Editing a minibinder against recombination enhancement, RecA-dependent nuclease

The starting design was a 91-residue minibinder directed at recombination enhancement, RecA-dependent nuclease.

Target sequence: MNKNEKKHYEKLFKIGCIVCRNLGFGYSAPHIHHIRHGVGLSQRSHWSLSIPLCPNHHQHGGYGIALHSGQKTFEKKYGTESELLQQTLTILEGEL

Starting design: QREFEEMERDYAALQSFDVSTAEGLREAERLGRETAVRRVLRRHGLSSLEPYELESRVWRNGRWLVLEFRFRPRESDLLSLEFVIYLRIPQ

The two are predicted to dock like this:
């Protein structure tokens, strides 16, 4: 992990779960979710194409809450990966 | 757990209003205010927000409608309280 990648993830950790933030819950410690949409089959997404999601919204909250348990349902409720990514990047530019 | 489940229910209710219409926006603001009062009281262990003046702001940030509720204290020895929700705006 290079210095810029590590600094990026530290900034994401300071934001907290972007979905919990949107819900008015406040800060929840996040995992780093790497965007998969829009990348080629042989390519990995760039490390900056990532959003902070708490364990519940990332993997463990079940269908209709966790992204990994049903991405279409998750995106219908909370926003698409692209919308959440754009929001995350805007926060980084404006607050950090 | 219980607070998380309540927040999910509150968010779903707020998101059910069509905020592209004036009526839907008014209803979302009304329920948002009620939600903010309940959340702030519970989070801070308060029985009343009487010591505070409520300031609300609704504004758009890209594809998000931002509902900001700030409770500014009337006395200088209290801290401001805040509750902010982001609702998804349909395309």
């Amino acid at each position: 992990m290079n210095k810029n990648e590590k600094k990026h993830y530290e900034k994401l950790f300071k934001i907290g779960c972007i979905v919990c933030r949107n819900l008015g819950f406040g800060y929840s410690a996040p995992h780093i979710h790497h965007i998969r949409h829009g990348v080629g089959l042989s390519q990995r997404s760039h490390w900056s194409l990532s959003i902070p999601l708490c364990p519940n919204h990332h993997q463990h909250g079940g269908y209709g809450i966790a992204l990994h348990s049903g991405q279409k349902t998750f995106e219908k409720k909370y926003g698409t990966e692209s919308e959440l990514l754009q929001q995350t990047l805007t926060i980084l530019e404006g607050e950090l | 757990q219980r607070e998380f489940e309540e927040m999910e229910r509150d968010y779903a209710a707020l998101q059910s209003f069509d905020v592209s219409t004036a009526e839907g926006l008014r209803e979302a603001e009304r329920l948002g205010r009620e939600t903010a009062v309940r959340r702030v009281l519970r989070r801070h262990g308060l029985s009343s927000l009487e010591p505070y003046e409520l300031e609300s702001r609704v504004w758009r940030n890209g594809r998000w409608l931002v509902l900001e509720f700030r409770f500014r204290p009337r006395e200088s020895d209290l801290l401001s309280l805040e509750f902010v929700i982001y609702l998804r705006i349909p395309q």

All structures and outcomes here were computed, and none was confirmed by experiment.

The binder's first helix lay across target Leu23, Gly24 and Phe25, with binder Glu8 hydrogen-bonded to target His57 and Tyr78. In the binder's third strand, Tyr86 paired backbone to backbone with target Asn22. Binder Arg63 and Arg88 formed salt bridges with target Glu83, while binder Trp64 rested against target Leu84 and Gln87. Each variant was made from the best design so far, called the template.

1. Met7 to Lys and Tyr11 to Glu altered the binder's first helix, where Met7 touched target Leu23, Gly24 and Phe25, and Tyr11 touched target Leu23. The variant behaved as a severely compromised binder in the prediction and was dropped. It could not be placed reliably on the target, probably because charged side chains suit this nonpolar patch poorly.

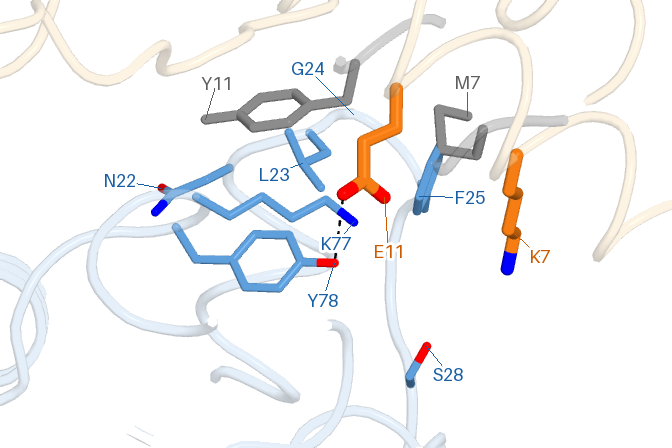
Tyr11 to Glu and Met7 to Lys, with old side chains gray, new ones orange, and target residues including Leu23 and Phe25 blue. Dashes in these pictures mark polar contacts in a single prediction; the text counts only contacts that most of the models share.

2. Met7 to Pro was paired with Arg88 to Gln. The methionine covered target Leu23 through Phe25, and the arginine met target Gly79 and Glu83. Applied to the template, the pair strongly disfavored predicted binding and was discarded. No dependable pose emerged. Proline may have distorted the helix, and glutamine cannot form a salt bridge, but these effects were not separated.

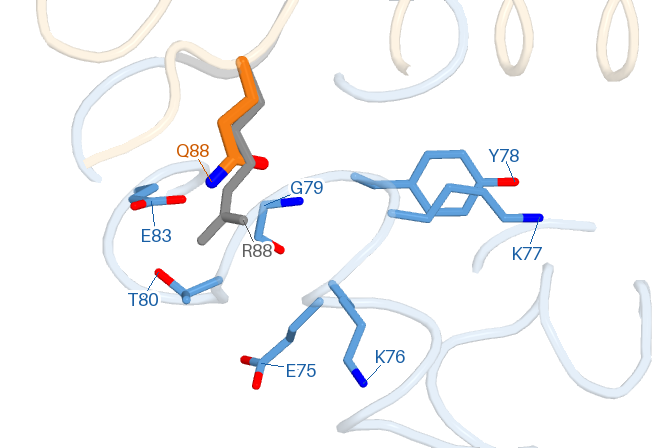
Arg88 to Gln, laid onto the template's pose near target Gly79 and Glu83.

3. Glu3 to Lys reversed the charge of a first-helix residue lying against target Phe25. Where this edit was made, predicted affinity was roughly preserved, and the template stayed. The lysine had no steady target contact, suggesting that the original one contributed little.

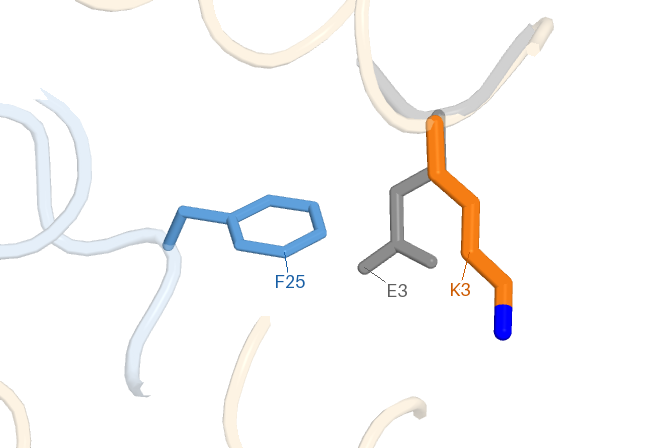
Glu3 to Lys beside target Phe25.

4. Met7 to Tyr replaced the side chain covering target Leu23, Gly24 and Phe25. The variant behaved as a greatly improved binder in the prediction and became the template. Tyr7 lay against target Gly24 and Phe25, while binder Phe4, Glu8 and Tyr11 gained contacts with target Phe25, Leu23 and Tyr78, respectively. A flat ring plausibly fitted the backbone exposed at the glycine and helped seat the whole helix.

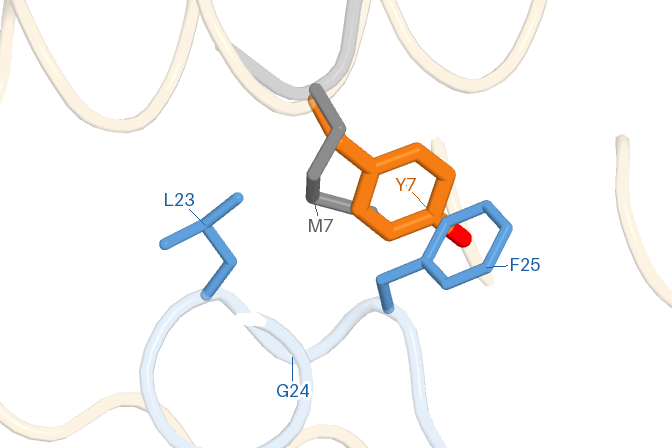
Met7 to Tyr with target Leu23, Gly24 and Phe25.

5. Glu8 to Met changed the helix residue that touched target Leu23 and hydrogen-bonded to target His57 and Tyr78. Applied to the template, it strongly disfavored predicted binding, so Glu8 was kept. The complex had no reliable arrangement, probably because methionine cannot reproduce a carboxylate's hydrogen bonds.

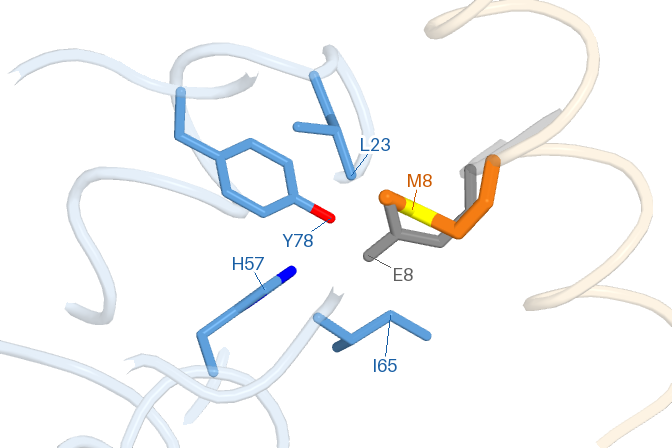
Glu8 to Met, laid onto the template's pose near target Leu23, His57, Ile65 and Tyr78.

6. Ile85 to Tyr enlarged a third-strand residue that only grazed target Asn22 and Leu23. With this edit, predicted affinity was essentially preserved, and Ile85 stayed. The tyrosine leaned on target Leu23, but binder Glu8 lost its contact there, and binder Arg43 shifted its hydrogen bond from the backbone of target Phe25 to that of Gly24. Gains and losses may have cancelled.

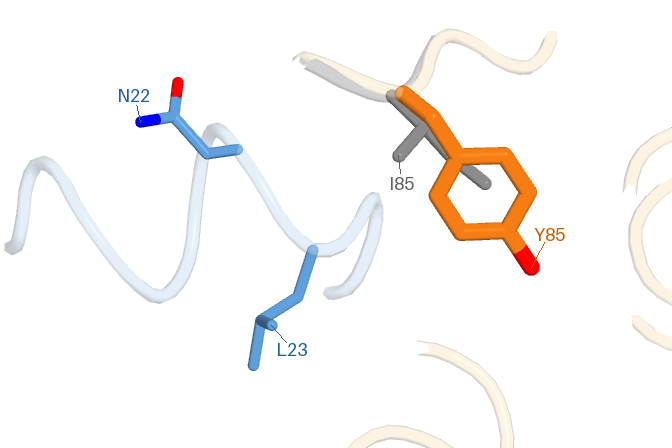
Ile85 to Tyr beside target Asn22 and Leu23.

7. Glu8 to Phe and Arg88 to Phe introduced aromatic rings where the glutamate bonded to target His57 and Tyr78 and the arginine paired with target Glu83. The variant was predicted to be a severely compromised binder and was set aside. No trustworthy pose was found. Phenylalanine can supply neither the hydrogen bonds nor the salt bridge, so either edit could have been responsible.

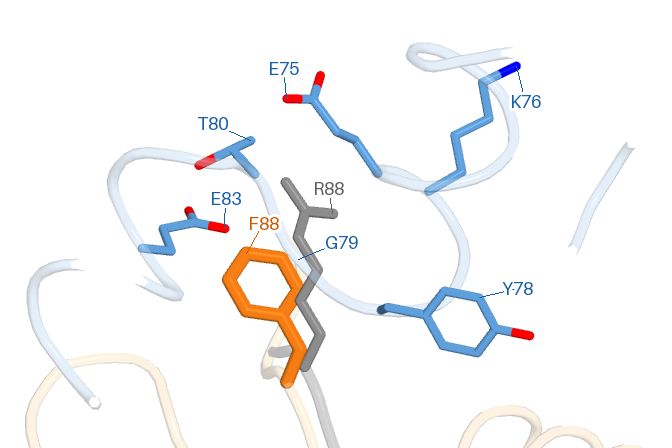
Arg88 to Phe near target Gly79 and Glu83.

8. Arg63 to Asn, in a loop, and Arg88 to His, in the third strand, replaced the salt-bridge partners of target Glu83. Applied to the template, they favored predicted binding and were carried forward. Both new residues hydrogen-bonded to Glu83, and His88 also lay along target Lys76 through Gly79, bonding to the Lys76 backbone. Binder Tyr11 and Gln15 gained hydrogen bonds to the backbone of target Lys77, as did binder Arg43 to that of target Gly24. Shorter, largely neutral side chains may have fitted better beside the target's lysines, though neither edit was tested alone.

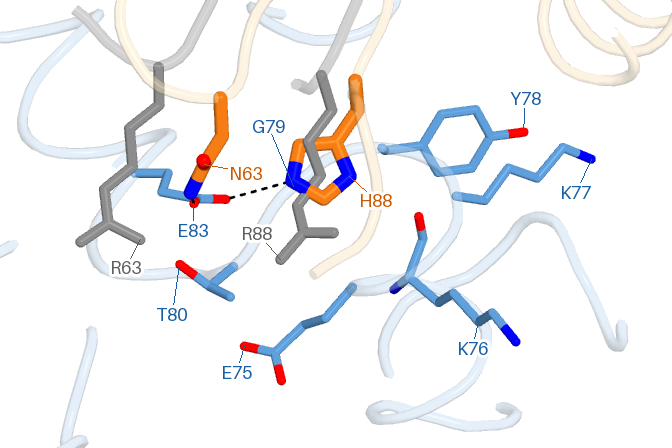
Arg88 to His and Arg63 to Asn with target Lys76 through Gly79 and Glu83.

9. Leu81 to Pro, Ile85 to Ala and Tyr86 to Phe all fell in the third strand. Leu81 had no steady target contact, Ile85 brushed target Asn22 and Leu23, and Tyr86 paired with the Asn22 backbone. Where these edits were made, predicted affinity fell steeply, and none was kept. The binder's placement became uncertain. Proline lacks the backbone hydrogen used in strand pairing and may have disrupted the sheet, although the other edits could have contributed.

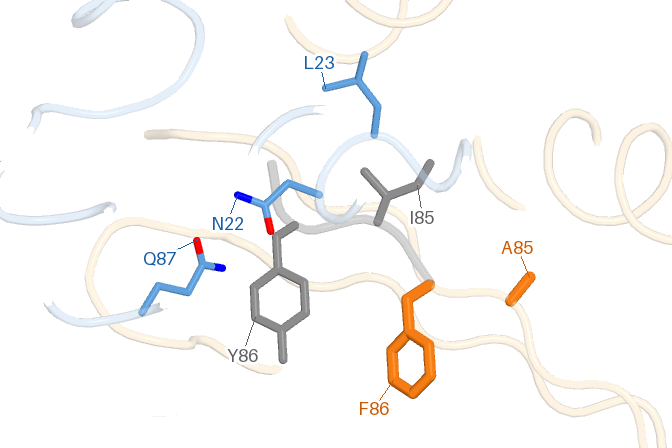
Tyr86 to Phe and Ile85 to Ala, laid onto the template's pose near target Asn22, Leu23 and Gln87.

10. Trp64 to Phe and Glu68 to Arg, in the second strand, accompanied Tyr86 to Trp. Trp64 touched target Tyr78, Glu83, Leu84 and Gln87, Glu68 had no steady target partner, and Tyr86 met target Asn22. The variant behaved as an improved binder in the prediction and became the template. Phe64 retained target Glu83 and Leu84, while Trp86 kept the backbone pairing and reached target Gln87. Arg68 stayed out of the interface. The resized rings may have shared this surface better, but no single edit could be credited.

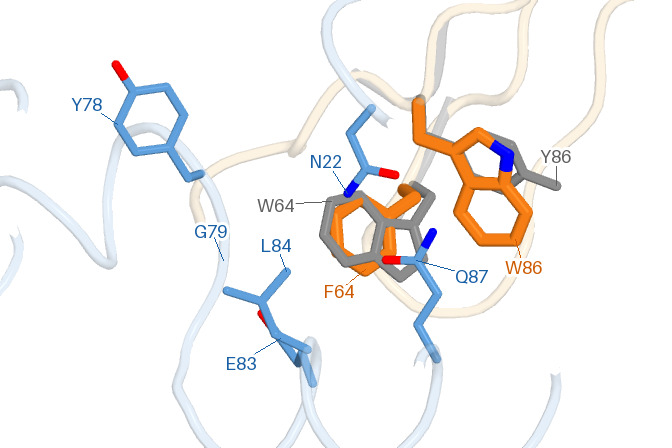
Trp64 to Phe and Tyr86 to Trp with target Asn22, Glu83, Leu84 and Gln87.

11. Tyr11 to Leu and Gln15 to Arg changed helix residues that hydrogen-bonded to the backbone of target Lys77. The tyrosine also lay against target Leu23, Lys77 and Tyr78. Applied to the template, the edits disfavored predicted binding and were dropped. Leu11 reached only target Leu23, Arg15 bonded to the backbone of target Lys76, and contacts around target Asn22 through Phe25 were reshuffled. Leucine probably lacked the reach and the hydroxyl needed to span the site.

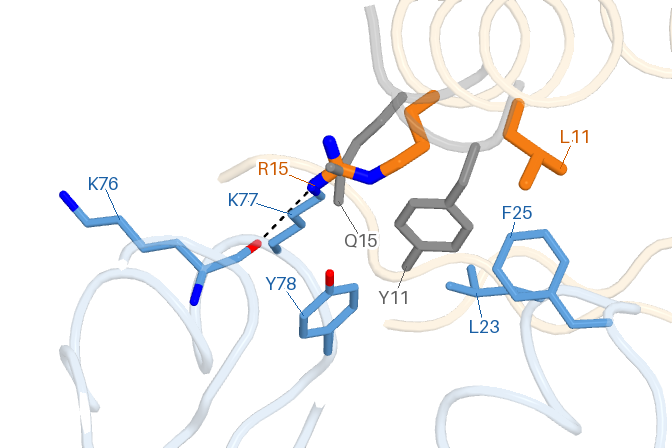
Tyr11 to Leu and Gln15 to Arg near target Leu23, Lys76, Lys77 and Tyr78.

12. Tyr11 to Trp came with Asn63 to Lys and His88 to Glu. The tyrosine spanned target Leu23, Lys77 and Tyr78, the asparagine bonded to target Glu83, and the histidine linked Glu83 with target Lys76. Where these edits were made, predicted affinity dropped sharply, and the template stood. No convincing complex formed. Repulsion between binder Glu88 and target Glu83 was one possible cause, and crowding by tryptophan another.

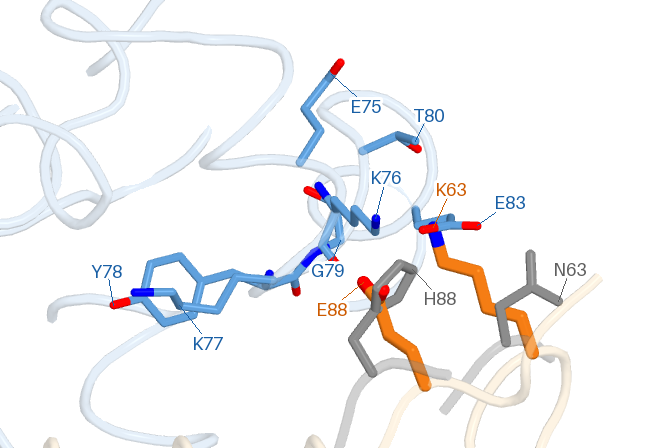
His88 to Glu and Asn63 to Lys, laid onto the template's pose near target Lys76 and Glu83.

13. Glu3 to Leu, Tyr7 to Leu and Glu8 to Lys altered the first helix. Glu3 touched target Phe25, Tyr7 covered target Gly24 and Phe25, and Glu8 bonded to target His57 and Tyr78. The variant was modelled as a severely compromised binder and was discarded. Leu3 had no steady contact, Leu7 kept only target Phe25, and Lys8 merely skimmed target Leu23 and Ile65. Binder Tyr11 also let go of target Lys77 and Tyr78. Losing the glutamate's hydrogen bonds likely mattered, as in variant 5.

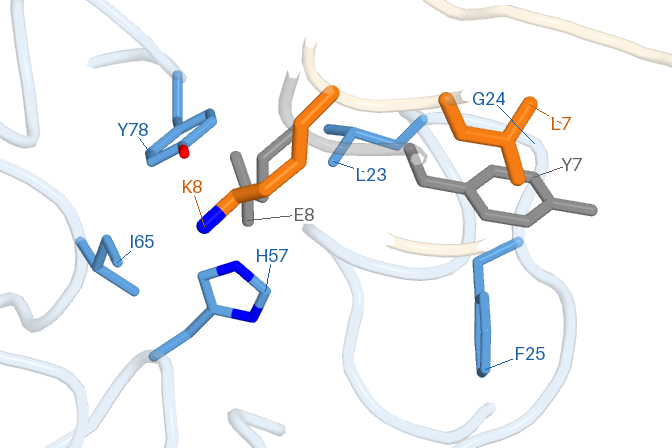
Glu8 to Lys and Tyr7 to Leu with target Leu23, Phe25, His57 and Tyr78.

14. Phe83 to Gln changed a third-strand residue resting on target Gly24. Applied to the template, it was about neutral for predicted binding, and Phe83 stayed. Glutamine kept the contact and hydrogen-bonded to the Gly24 backbone, while binder Arg39 gained a bond to the backbone of target Leu23. These bonds may have only offset the lost ring and the cost of displacing water.

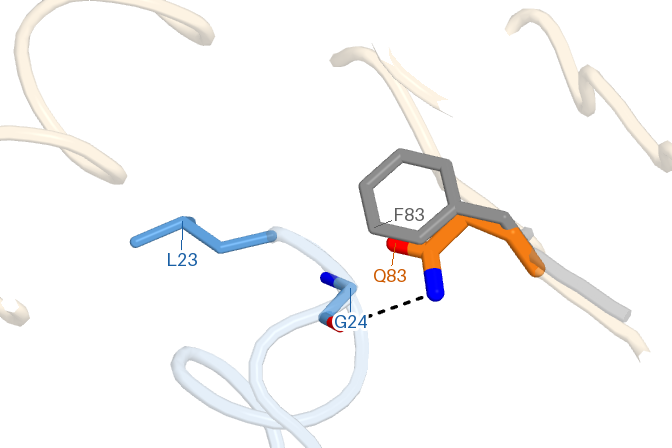
Phe83 to Gln beside target Leu23 and Gly24.

15. Gln1 to Thr was combined with Tyr11 to Met and Arg43 to His. The terminal glutamine grazed target Asn56, the tyrosine spanned target Leu23, Lys77 and Tyr78, and the second-helix arginine bonded to the backbone of target Gly24. With these edits, predicted affinity fell a long way, and none was retained. The pose was too uncertain to assign contacts. Loss of the tyrosine's bridge, the arginine's bond or both could have been the cause.

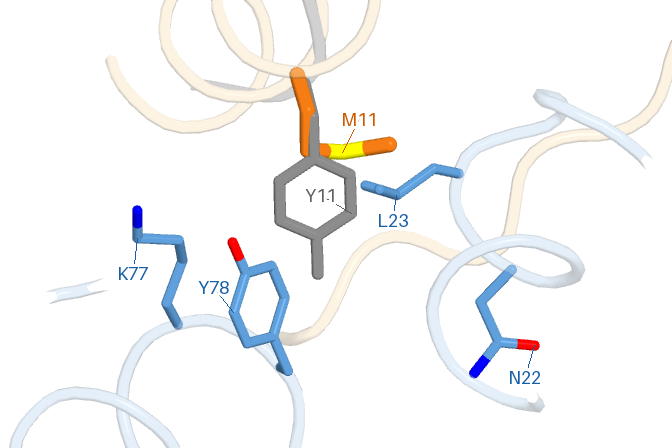
Tyr11 to Met near target Leu23, Lys77 and Tyr78.

16. Gln15 to Met and Phe64 to Trp changed a helix residue bonded to the backbone of target Lys77 and a strand residue touching target Glu83 and Leu84. The variant behaved as roughly equivalent to the template in the prediction and was not adopted. Met15 lay against target Lys77 and Trp64 added target Tyr78, while binder Trp86 lost target Gln87. The edits seemed to exchange contacts of similar worth.

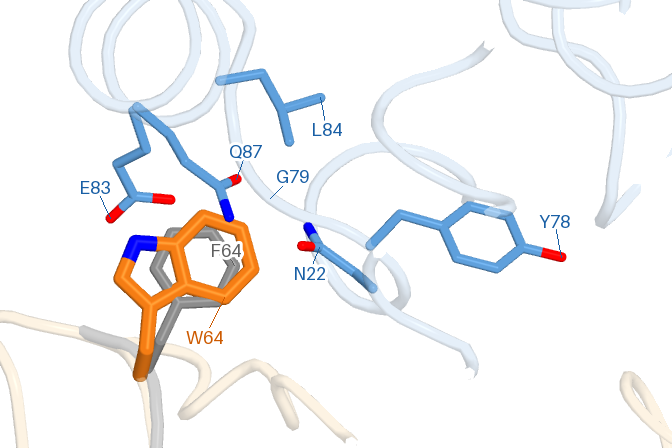
Phe64 to Trp with target Tyr78, Glu83, Leu84 and Gln87.

The best design overall was variant 10, predicted to bind far better than the start and modelled with a confident interface. It carried Met7 to Tyr, Arg63 to Asn, Trp64 to Phe, Glu68 to Arg, Tyr86 to Trp and Arg88 to His.

Final design: QREFEEYERDYAALQSFDVSTAEGLREAERLGRETAVRRVLRRHGLSSLEPYELESRVWRNGNFLVLRFRFRPRESDLLSLEFVIWLHIPQ

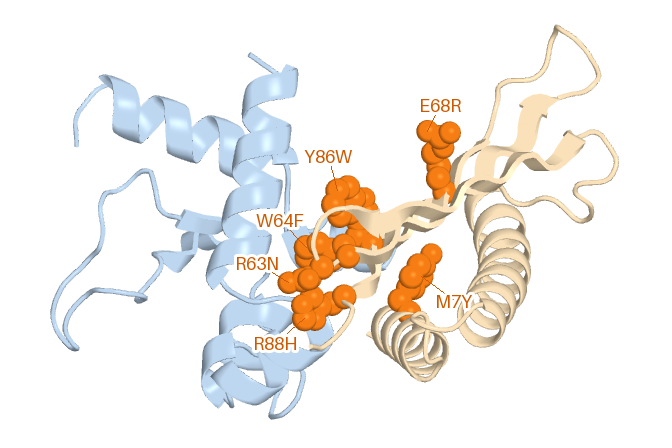
The whole final complex, with the target pale blue, the binder pale orange, and side chains that differ from the start as orange spheres.

For this target, the predictions favored a first helix presenting Tyr7 over target Gly24 and Phe25, and Glu8 to hydrogen-bond with target His57 and Tyr78. Single edits supported both choices. They also appeared to favor binder Tyr11 bridging target Leu23, Lys77 and Tyr78, since every variant replacing it fared worse, though always with other edits present.

Elsewhere, on the evidence of combined edits, the predictions favored compact polar partners for target Glu83, namely binder Asn63 and His88. They also favored aromatic residues at binder positions 64 and 86, near target Leu84 and Gln87, with the backbone pairing to target Asn22 intact. Binder positions 3, 83 and 85 each tolerated the lone edit tried there. The predictions argued most directly against giving up Glu8 and, less certainly, against charges at binder positions 7 and 11, an acid facing target Glu83, and proline within the binding helix or strand.